The starting design was a 120-residue nanobody (VHH) modelled against a thioredoxin-like [2Fe-2S] ferredoxin from Eubacterium. It sat with its CDR2 region across a helix and a neighbouring strand of the target, and with CDR3 on an adjoining patch. All structures and binding effects described here were predicted by computation, not observed in experiments.

Target sequence: MKEIKICIGSACHVRGSYNVVEKFKDVVAARGLEDEVELVGSFCMDTCSDGVAVKYGDTIYNVKIDEVEAVLDEIMETN

Starting nanobody: QLQLVESGGGLVQAGGSLRLSCTASGFADYMGWFRQGPGKEREFVASIDVRLDLPYYADSVKGRFTISRDNAKNTLYLQMNSLKSEDTAVYYCAAGDGRMSPREEDYDYWGKGTRVTVSS

Structure prediction before any mutation:
Amino acid sequence: MKEIKICIGSACHVRGSYNVVEKFKDVVAARGLEDEVELVGSFCMDTCSDGVAVKYGDTIYNVKIDEVEAVLDEIMETN
Amino acid sequence: QLQLVESGGGLVQAGGSLRLSCTASGFADYMGWFRQGPGKEREFVASIDVRLDLPYYADSVKGRFTISRDNAKNTLYLQMNSLKSEDTAVYYCAAGDGRMSPREEDYDYWGKGTRVTVSS
């Protein structure tokens, strides 16, 4: 089970974090990955930049909605 | 007025598991669990955004507790595994509207609590 943390703090909320969460959920469902991926909220990622902070393992991505599929592809290829 | 009724508390051995339930009489944007141990202030445990089905956990329970919902039953759950004596507390179900928050003051509706005692 891969845990993907998505920032939902106020700064990321302004940048559309709920839309990014919904996009992740839609892509995970479309690819049948519900048993492999868990999405979890986070308030404390120490990163406020251009995009929504998304963390997997030790890696932090700054994700815009059109980048969600590419980020998920990279996460699914990581062991 | 939104009513919240907790159940599932009790006495359990350290290392054991327990599942708490909270039935809501109506809709809220987010729900969560708080707890108050003997001689301590009430503290955040976990919350979930109802629309997104997106959970958030306090560091002290991450990996041991799982928050979830059954939308058809309008019921919030807290699955507590690997229980420790430090988890002994009255557990409160809470709900609020707007953005999900870990802060107690952002929750407008509260249950009466259910007692969990973890014995060594």

Numbering is sequential along each chain and follows no antibody scheme. On the target helix, binder D49 hydrogen-bonded to Y18, binder R51 formed a salt bridge with E22, and binder L52 lay over Y18, V21 and E22. Binder L54 fitted between helix and strand, and the backbone of binder P55 paired with that of target G41. Binder Y56 and P102 both met the target's loop residue F43, while binder K62 sat near the like charge of target K5.

The first mutant carried R99->S in CDR3, where the arginine had rested against target S10 and H13. Predicted binding was reduced, and the starting design was kept. The serine touched target V14 instead, while binder R51 reached target Y18 and binder M100 reached target I8. These gains apparently did not make up for uncovering S10 and H13.

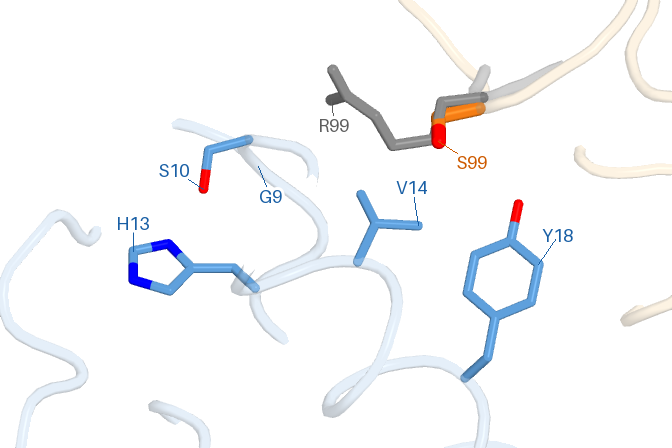
R99->S near target S10, H13 and V14, with the old side chain in gray, the new one in orange and target residues in blue. Only one of the repeated predictions is pictured each time, with dashes for its possible hydrogen bonds; the discussion ignores those that don't recur across predictions.

The next mutant combined Y56->Q and M100->V. The tyrosine had lain along target G41, S42 and F43, whereas the methionine only grazed target I8, Y18 and F43. The pair ranked better and became the best design so far. Binder Q56 kept G41 and F43 and exchanged S42 for I8, while binder V100 and F44 both settled against F43. Binder D49 lost its packing against target Y18, as did binder P55 against target V40. Closer enclosure of the phenylalanine ring may explain the gain, though this comparison could not divide the credit between the edits.

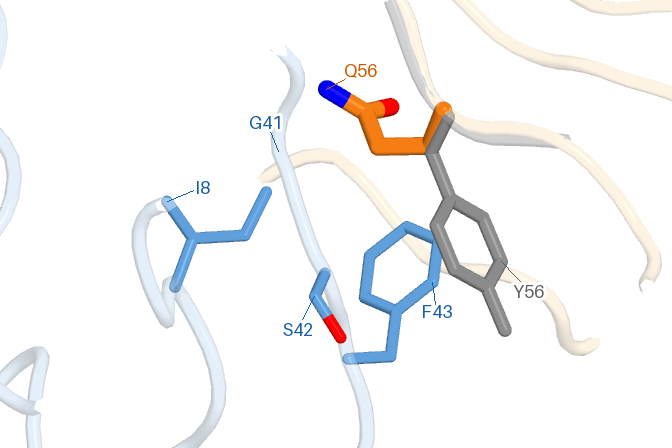
Y56->Q beside target I8, G41, S42 and F43.

With both edits carried forward, Q56->D replaced the glutamine that touched target I8, G41 and F43. Predicted affinity fell sharply, and no reliable bound arrangement emerged. Aspartate is shorter and charged, so it plausibly paid to shed water beside a largely nonpolar patch that offered no countercharge.

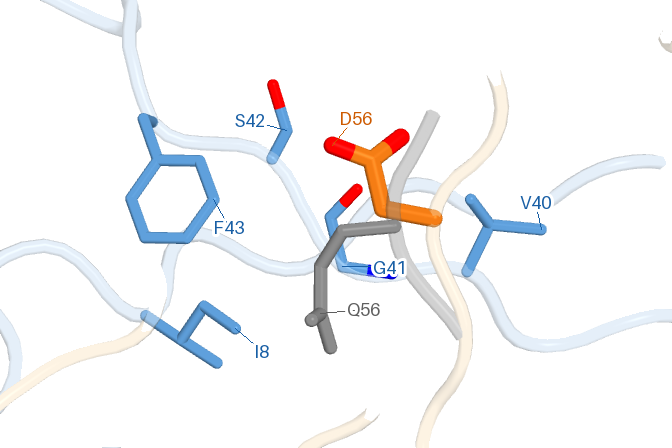
Q56->D with target I8 and V40 through F43.

V100->L and P102->L together changed two CDR3 residues that leaned on target F43. This mutant ranked far worse and could not be placed on the target with confidence. The larger leucines may have crowded the ring, or losing proline may have loosened the loop.

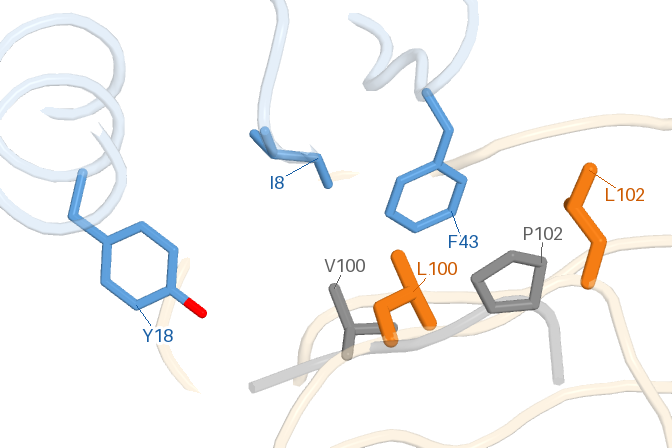
V100->L and P102->L with target I8, Y18 and F43.

Another CDR3 pair was R99->Y with V100->M. In the best design so far, the arginine hydrogen-bonded to target S10 and touched H13, and the valine touched target F43. The combination was predicted to be strongly deleterious. The tyrosine lay against H13 and hydrogen-bonded to it, but the bond to S10 was gone, and the methionine contacted target I8 rather than F43. Either loss could have outweighed the new hydrogen bond.

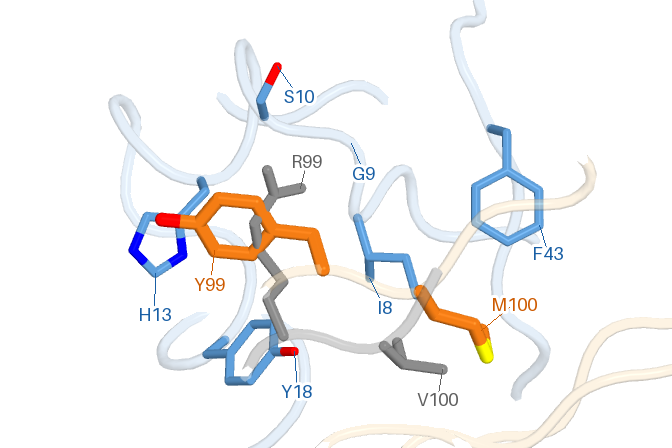
R99->Y and V100->M among target I8, S10, H13 and F43.

Q56->Y restored the original tyrosine in place of the glutamine lying against target I8, G41 and F43. Predicted binding was reduced, even though the ring kept those neighbours and added target S42. This single edit showed that glutamine was favored in its own right when binder V100 was present. The contacts did not reveal why, though a slimmer side chain may fit with less strain.

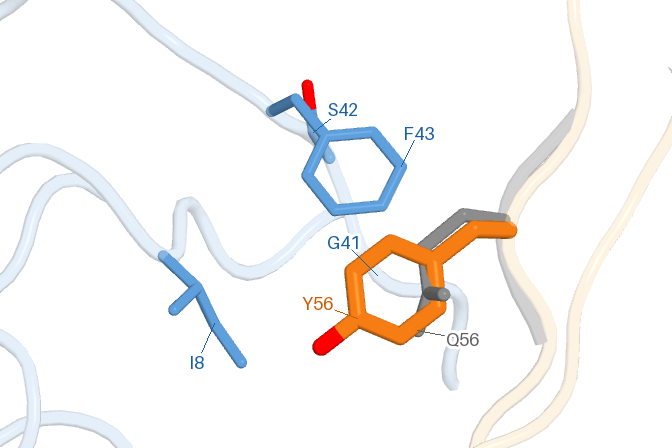
Q56->Y beside target I8, G41, S42 and F43.

D49->V replaced the aspartate that hydrogen-bonded to target Y18. Predicted affinity rose, and this mutant became the best design so far, now carrying V49, Q56 and V100. The new valine rested against the tyrosine, which gained a hydrogen bond to the backbone of binder V100. Probably Y18 still had a polar partner this way, while the binder avoided the cost of partly burying a carboxylate.

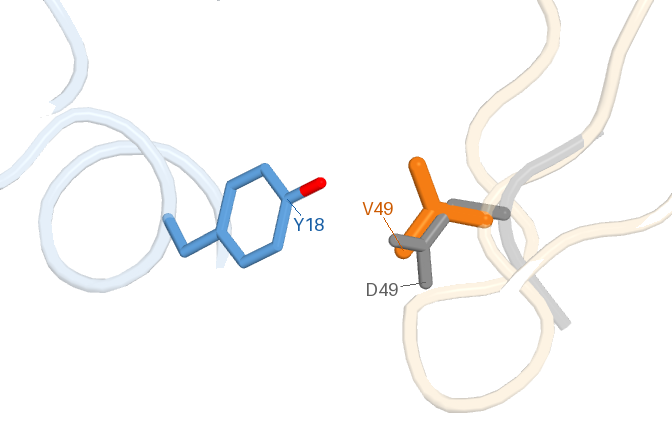
D49->V next to target Y18.

On that background came L52->D and P55->T. The leucine had covered target Y18, V21 and E22, with its backbone hydrogen-bonded to target K25, and the proline had touched target V40 while pairing with the G41 backbone. Predicted binding was greatly reduced, and the model gave no trustworthy pose. An acid would be a poor cover for a greasy helix face beside a glutamate, and threonine lacks the backbone restraint of proline, so either edit could have been responsible.

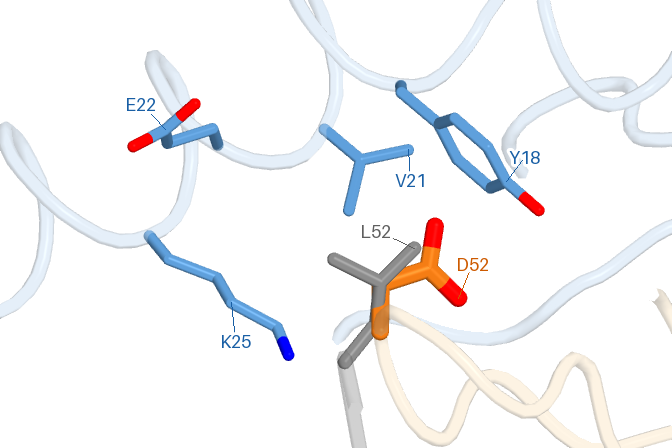
L52->D with target Y18, V21, E22 and K25.

L54->I was paired with Q56->S. The leucine had nestled among target V21, L39, V40 and G41, next to the glutamine on target I8, G41 and F43. These edits were expected to hurt considerably. Isoleucine no longer touched G41, and serine fell short of I8. Target Y18 gained a contact with binder R51 but lost its bond to the binder V100 backbone. The surface along the strand was probably less well filled.

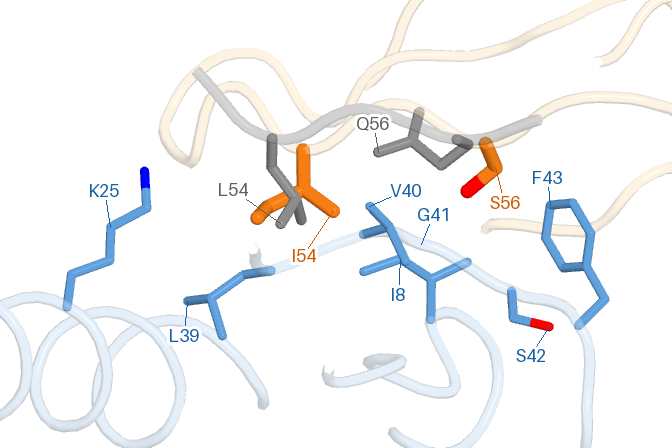
L54->I and Q56->S with target I8 and L39 through F43.

Q56->Y and V100->M returned both positions to their starting residues while keeping binder V49. The glutamine and valine had shared target I8 and F43, with the glutamine also on target G41 and the valine backbone bonded to target Y18. The mutant ranked far worse, with no dependable pose to inspect. This suggested that valine at binder position 49 could not stand in for the earlier pair of edits.

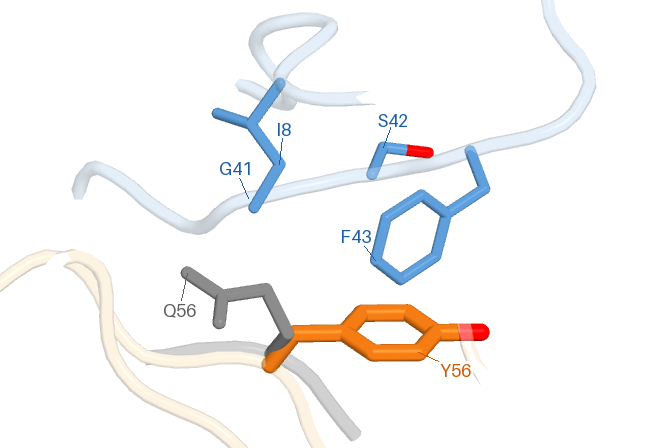
Q56->Y shown with target I8, G41, S42 and F43.

L54->I was also tried with Q56->L, changing the leucine on target V21 and L39 through G41, and the glutamine on target I8, G41 and F43. Predicted affinity fell steeply. Binder L56 retained the glutamine's neighbours and added target S42, but binder I54 again missed G41. Isoleucine branches closer to the backbone than leucine and may fit this spot poorly, although it was never tested alone.

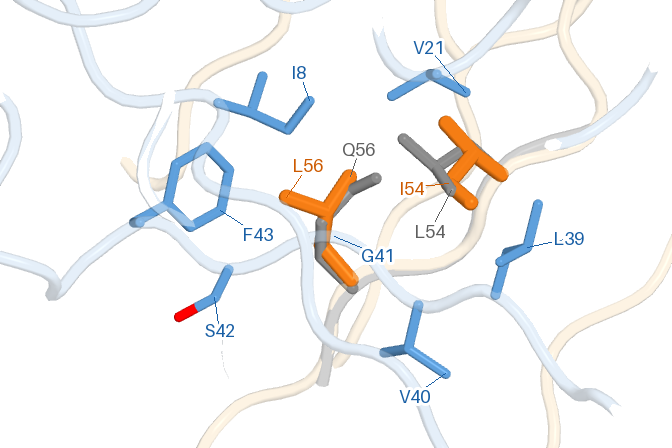
L54->I and Q56->L with target I8, V21 and L39 through F43.

L52->Q and P55->M altered the leucine lying over target Y18, V21 and E22 and the proline beside target V40. Together they were predicted to be highly deleterious. The glutamine stayed on Y18 and V21 and hydrogen-bonded to the Y18 backbone, but left E22, while the methionine gave up V40. The binder's backbone bonds to target K25 and G41 survived, which pointed to poorer side-chain packing or lost proline rigidity as the likely cost.

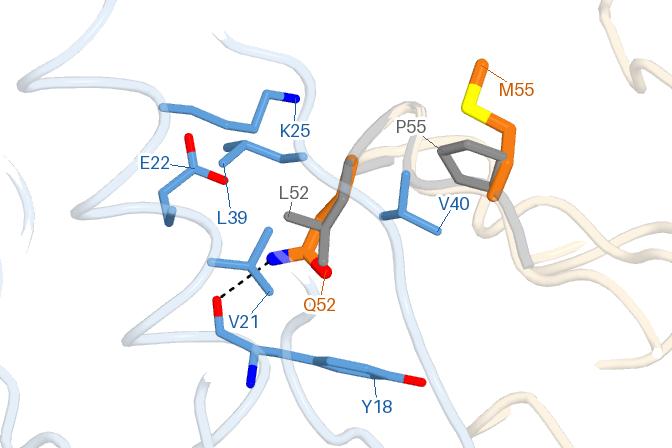
L52->Q and P55->M with target Y18, V21, E22 and V40.

D53->G came with V100->M. The aspartate had only brushed target K25, whereas the valine touched target I8 and F43 and bonded through its backbone to target Y18. Predicted binding was much reduced. The glycine made no lasting contact, and the methionine added target V14 but lost the Y18 bond. Elsewhere, binder D29 formed a salt bridge with target R15, binder V49 reached target I8 and V14, and binder R99 left target H13. The interface seemed to have rearranged, perhaps through glycine's flexibility or methionine's length, and its new contacts did not compensate.

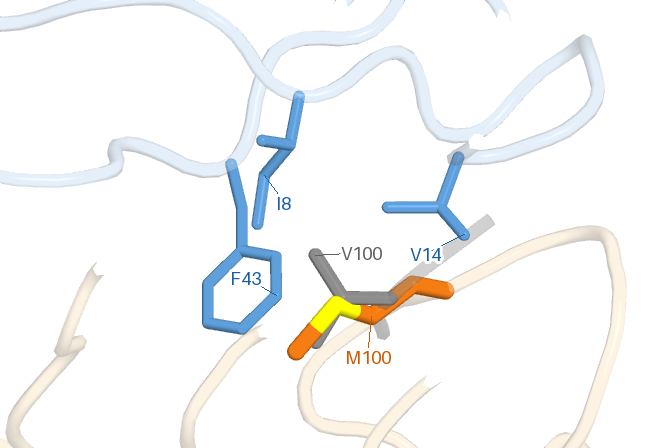
V100->M near target I8, V14 and F43, with the old binder laid onto the new pose.

L52->E and D53->Q changed the leucine over target Y18, V21 and E22 and the aspartate that skimmed target K25. This mutant ranked far worse than the best design so far. The glutamate kept the leucine's contacts but brought its charge close to target E22, and binder Q53 stayed peripheral. The bond from binder V100 to target Y18 also disappeared. Repulsion between the acids was a likely contributor.

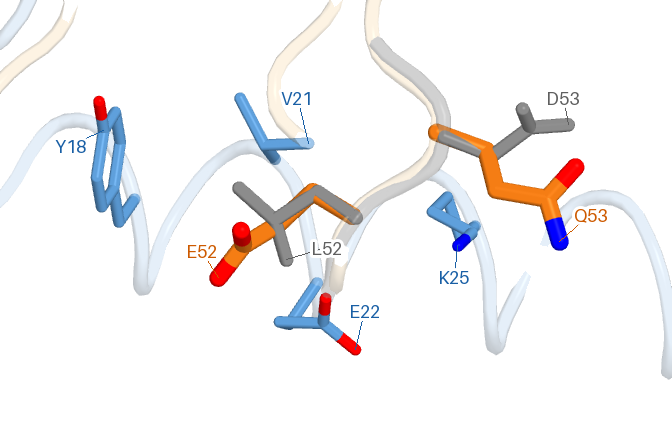
L52->E and D53->Q beside target Y18, V21, E22 and K25.

S47->N was then combined with L52->E, changing a serine at the fringe of target F43 and the same leucine on the target helix. Predicted affinity fell a long way, and the binding mode was left uncertain. The asparagine's share was unknown, but the result fitted the other mutants that put a polar residue at binder position 52.

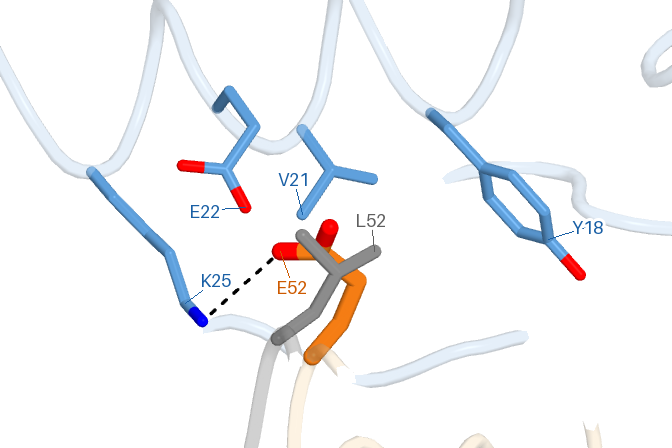
L52->E with target Y18, V21, E22 and K25.

S101->T added a methyl group to a CDR3 residue that made only glancing contact with target F43. The edit was expected to hurt substantially. Threonine merely brushed target S10 and F43, but the neighbouring binder V100 lost its backbone bond to target Y18. Direct contacts explained little here, and the branched side chain may instead have shifted the loop.

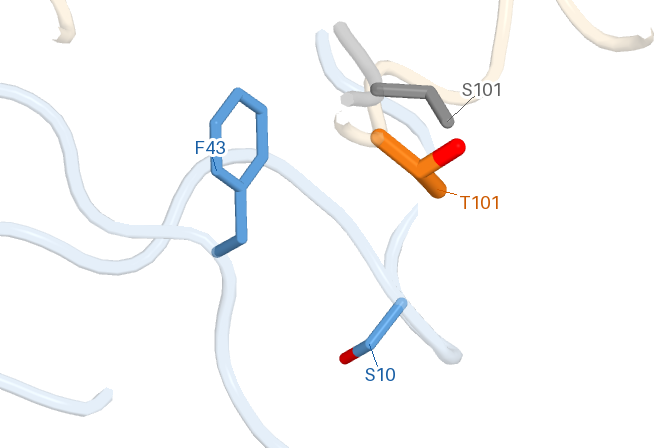
S101->T near target S10 and F43, with the old binder laid onto the new pose.

The best design overall therefore carried D49->V, Y56->Q and M100->V. It ranked far better than the starting design, and its interface was predicted with confidence.

Final nanobody: QLQLVESGGGLVQAGGSLRLSCTASGFADYMGWFRQGPGKEREFVASIVVRLDLPQYADSVKGRFTISRDNAKNTLYLQMNSLKSEDTAVYYCAAGDGRVSPREEDYDYWGKGTRVTVSS

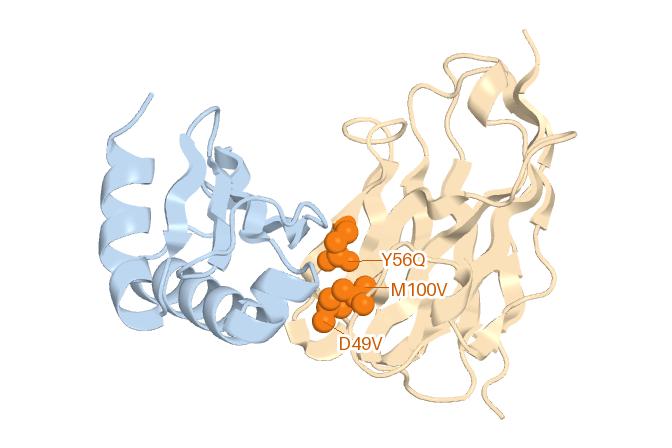
The whole final complex, with the target in pale blue, the binder in pale orange and the side chains that differ from the start as orange spheres.

For this target, the predictions favored a closely fitted, mostly nonpolar surface secured by backbone hydrogen bonds. Against the helix, that meant binder V49 on target Y18 and binder L52 across target Y18, V21 and E22. Along the strand, it meant leucine at binder position 54, proline at 55 paired with target G41, and at 56 a neutral, slender glutamine long enough to reach target I8. Around target F43 they favored binder F44, a compact V100 and P102, with a small S101 between the last two, the V100 backbone bonded to target Y18, and the long R99 covering target S10 and H13.

Single edits supported the choices at binder positions 49, 56, 99 and 101, while the others rested on paired edits or modelled contacts. The predictions argued against aspartate at 49 or 56, tyrosine at 56, serine at 99 and threonine at 101. Less directly, they disfavored polar or acidic residues at 52, isoleucine at 54, longer side chains at 100 and replacing either proline. Extra contacts alone were a poor guide to predicted binding, which seemed to depend more on side-chain shape and on keeping acids off the target's nonpolar patches.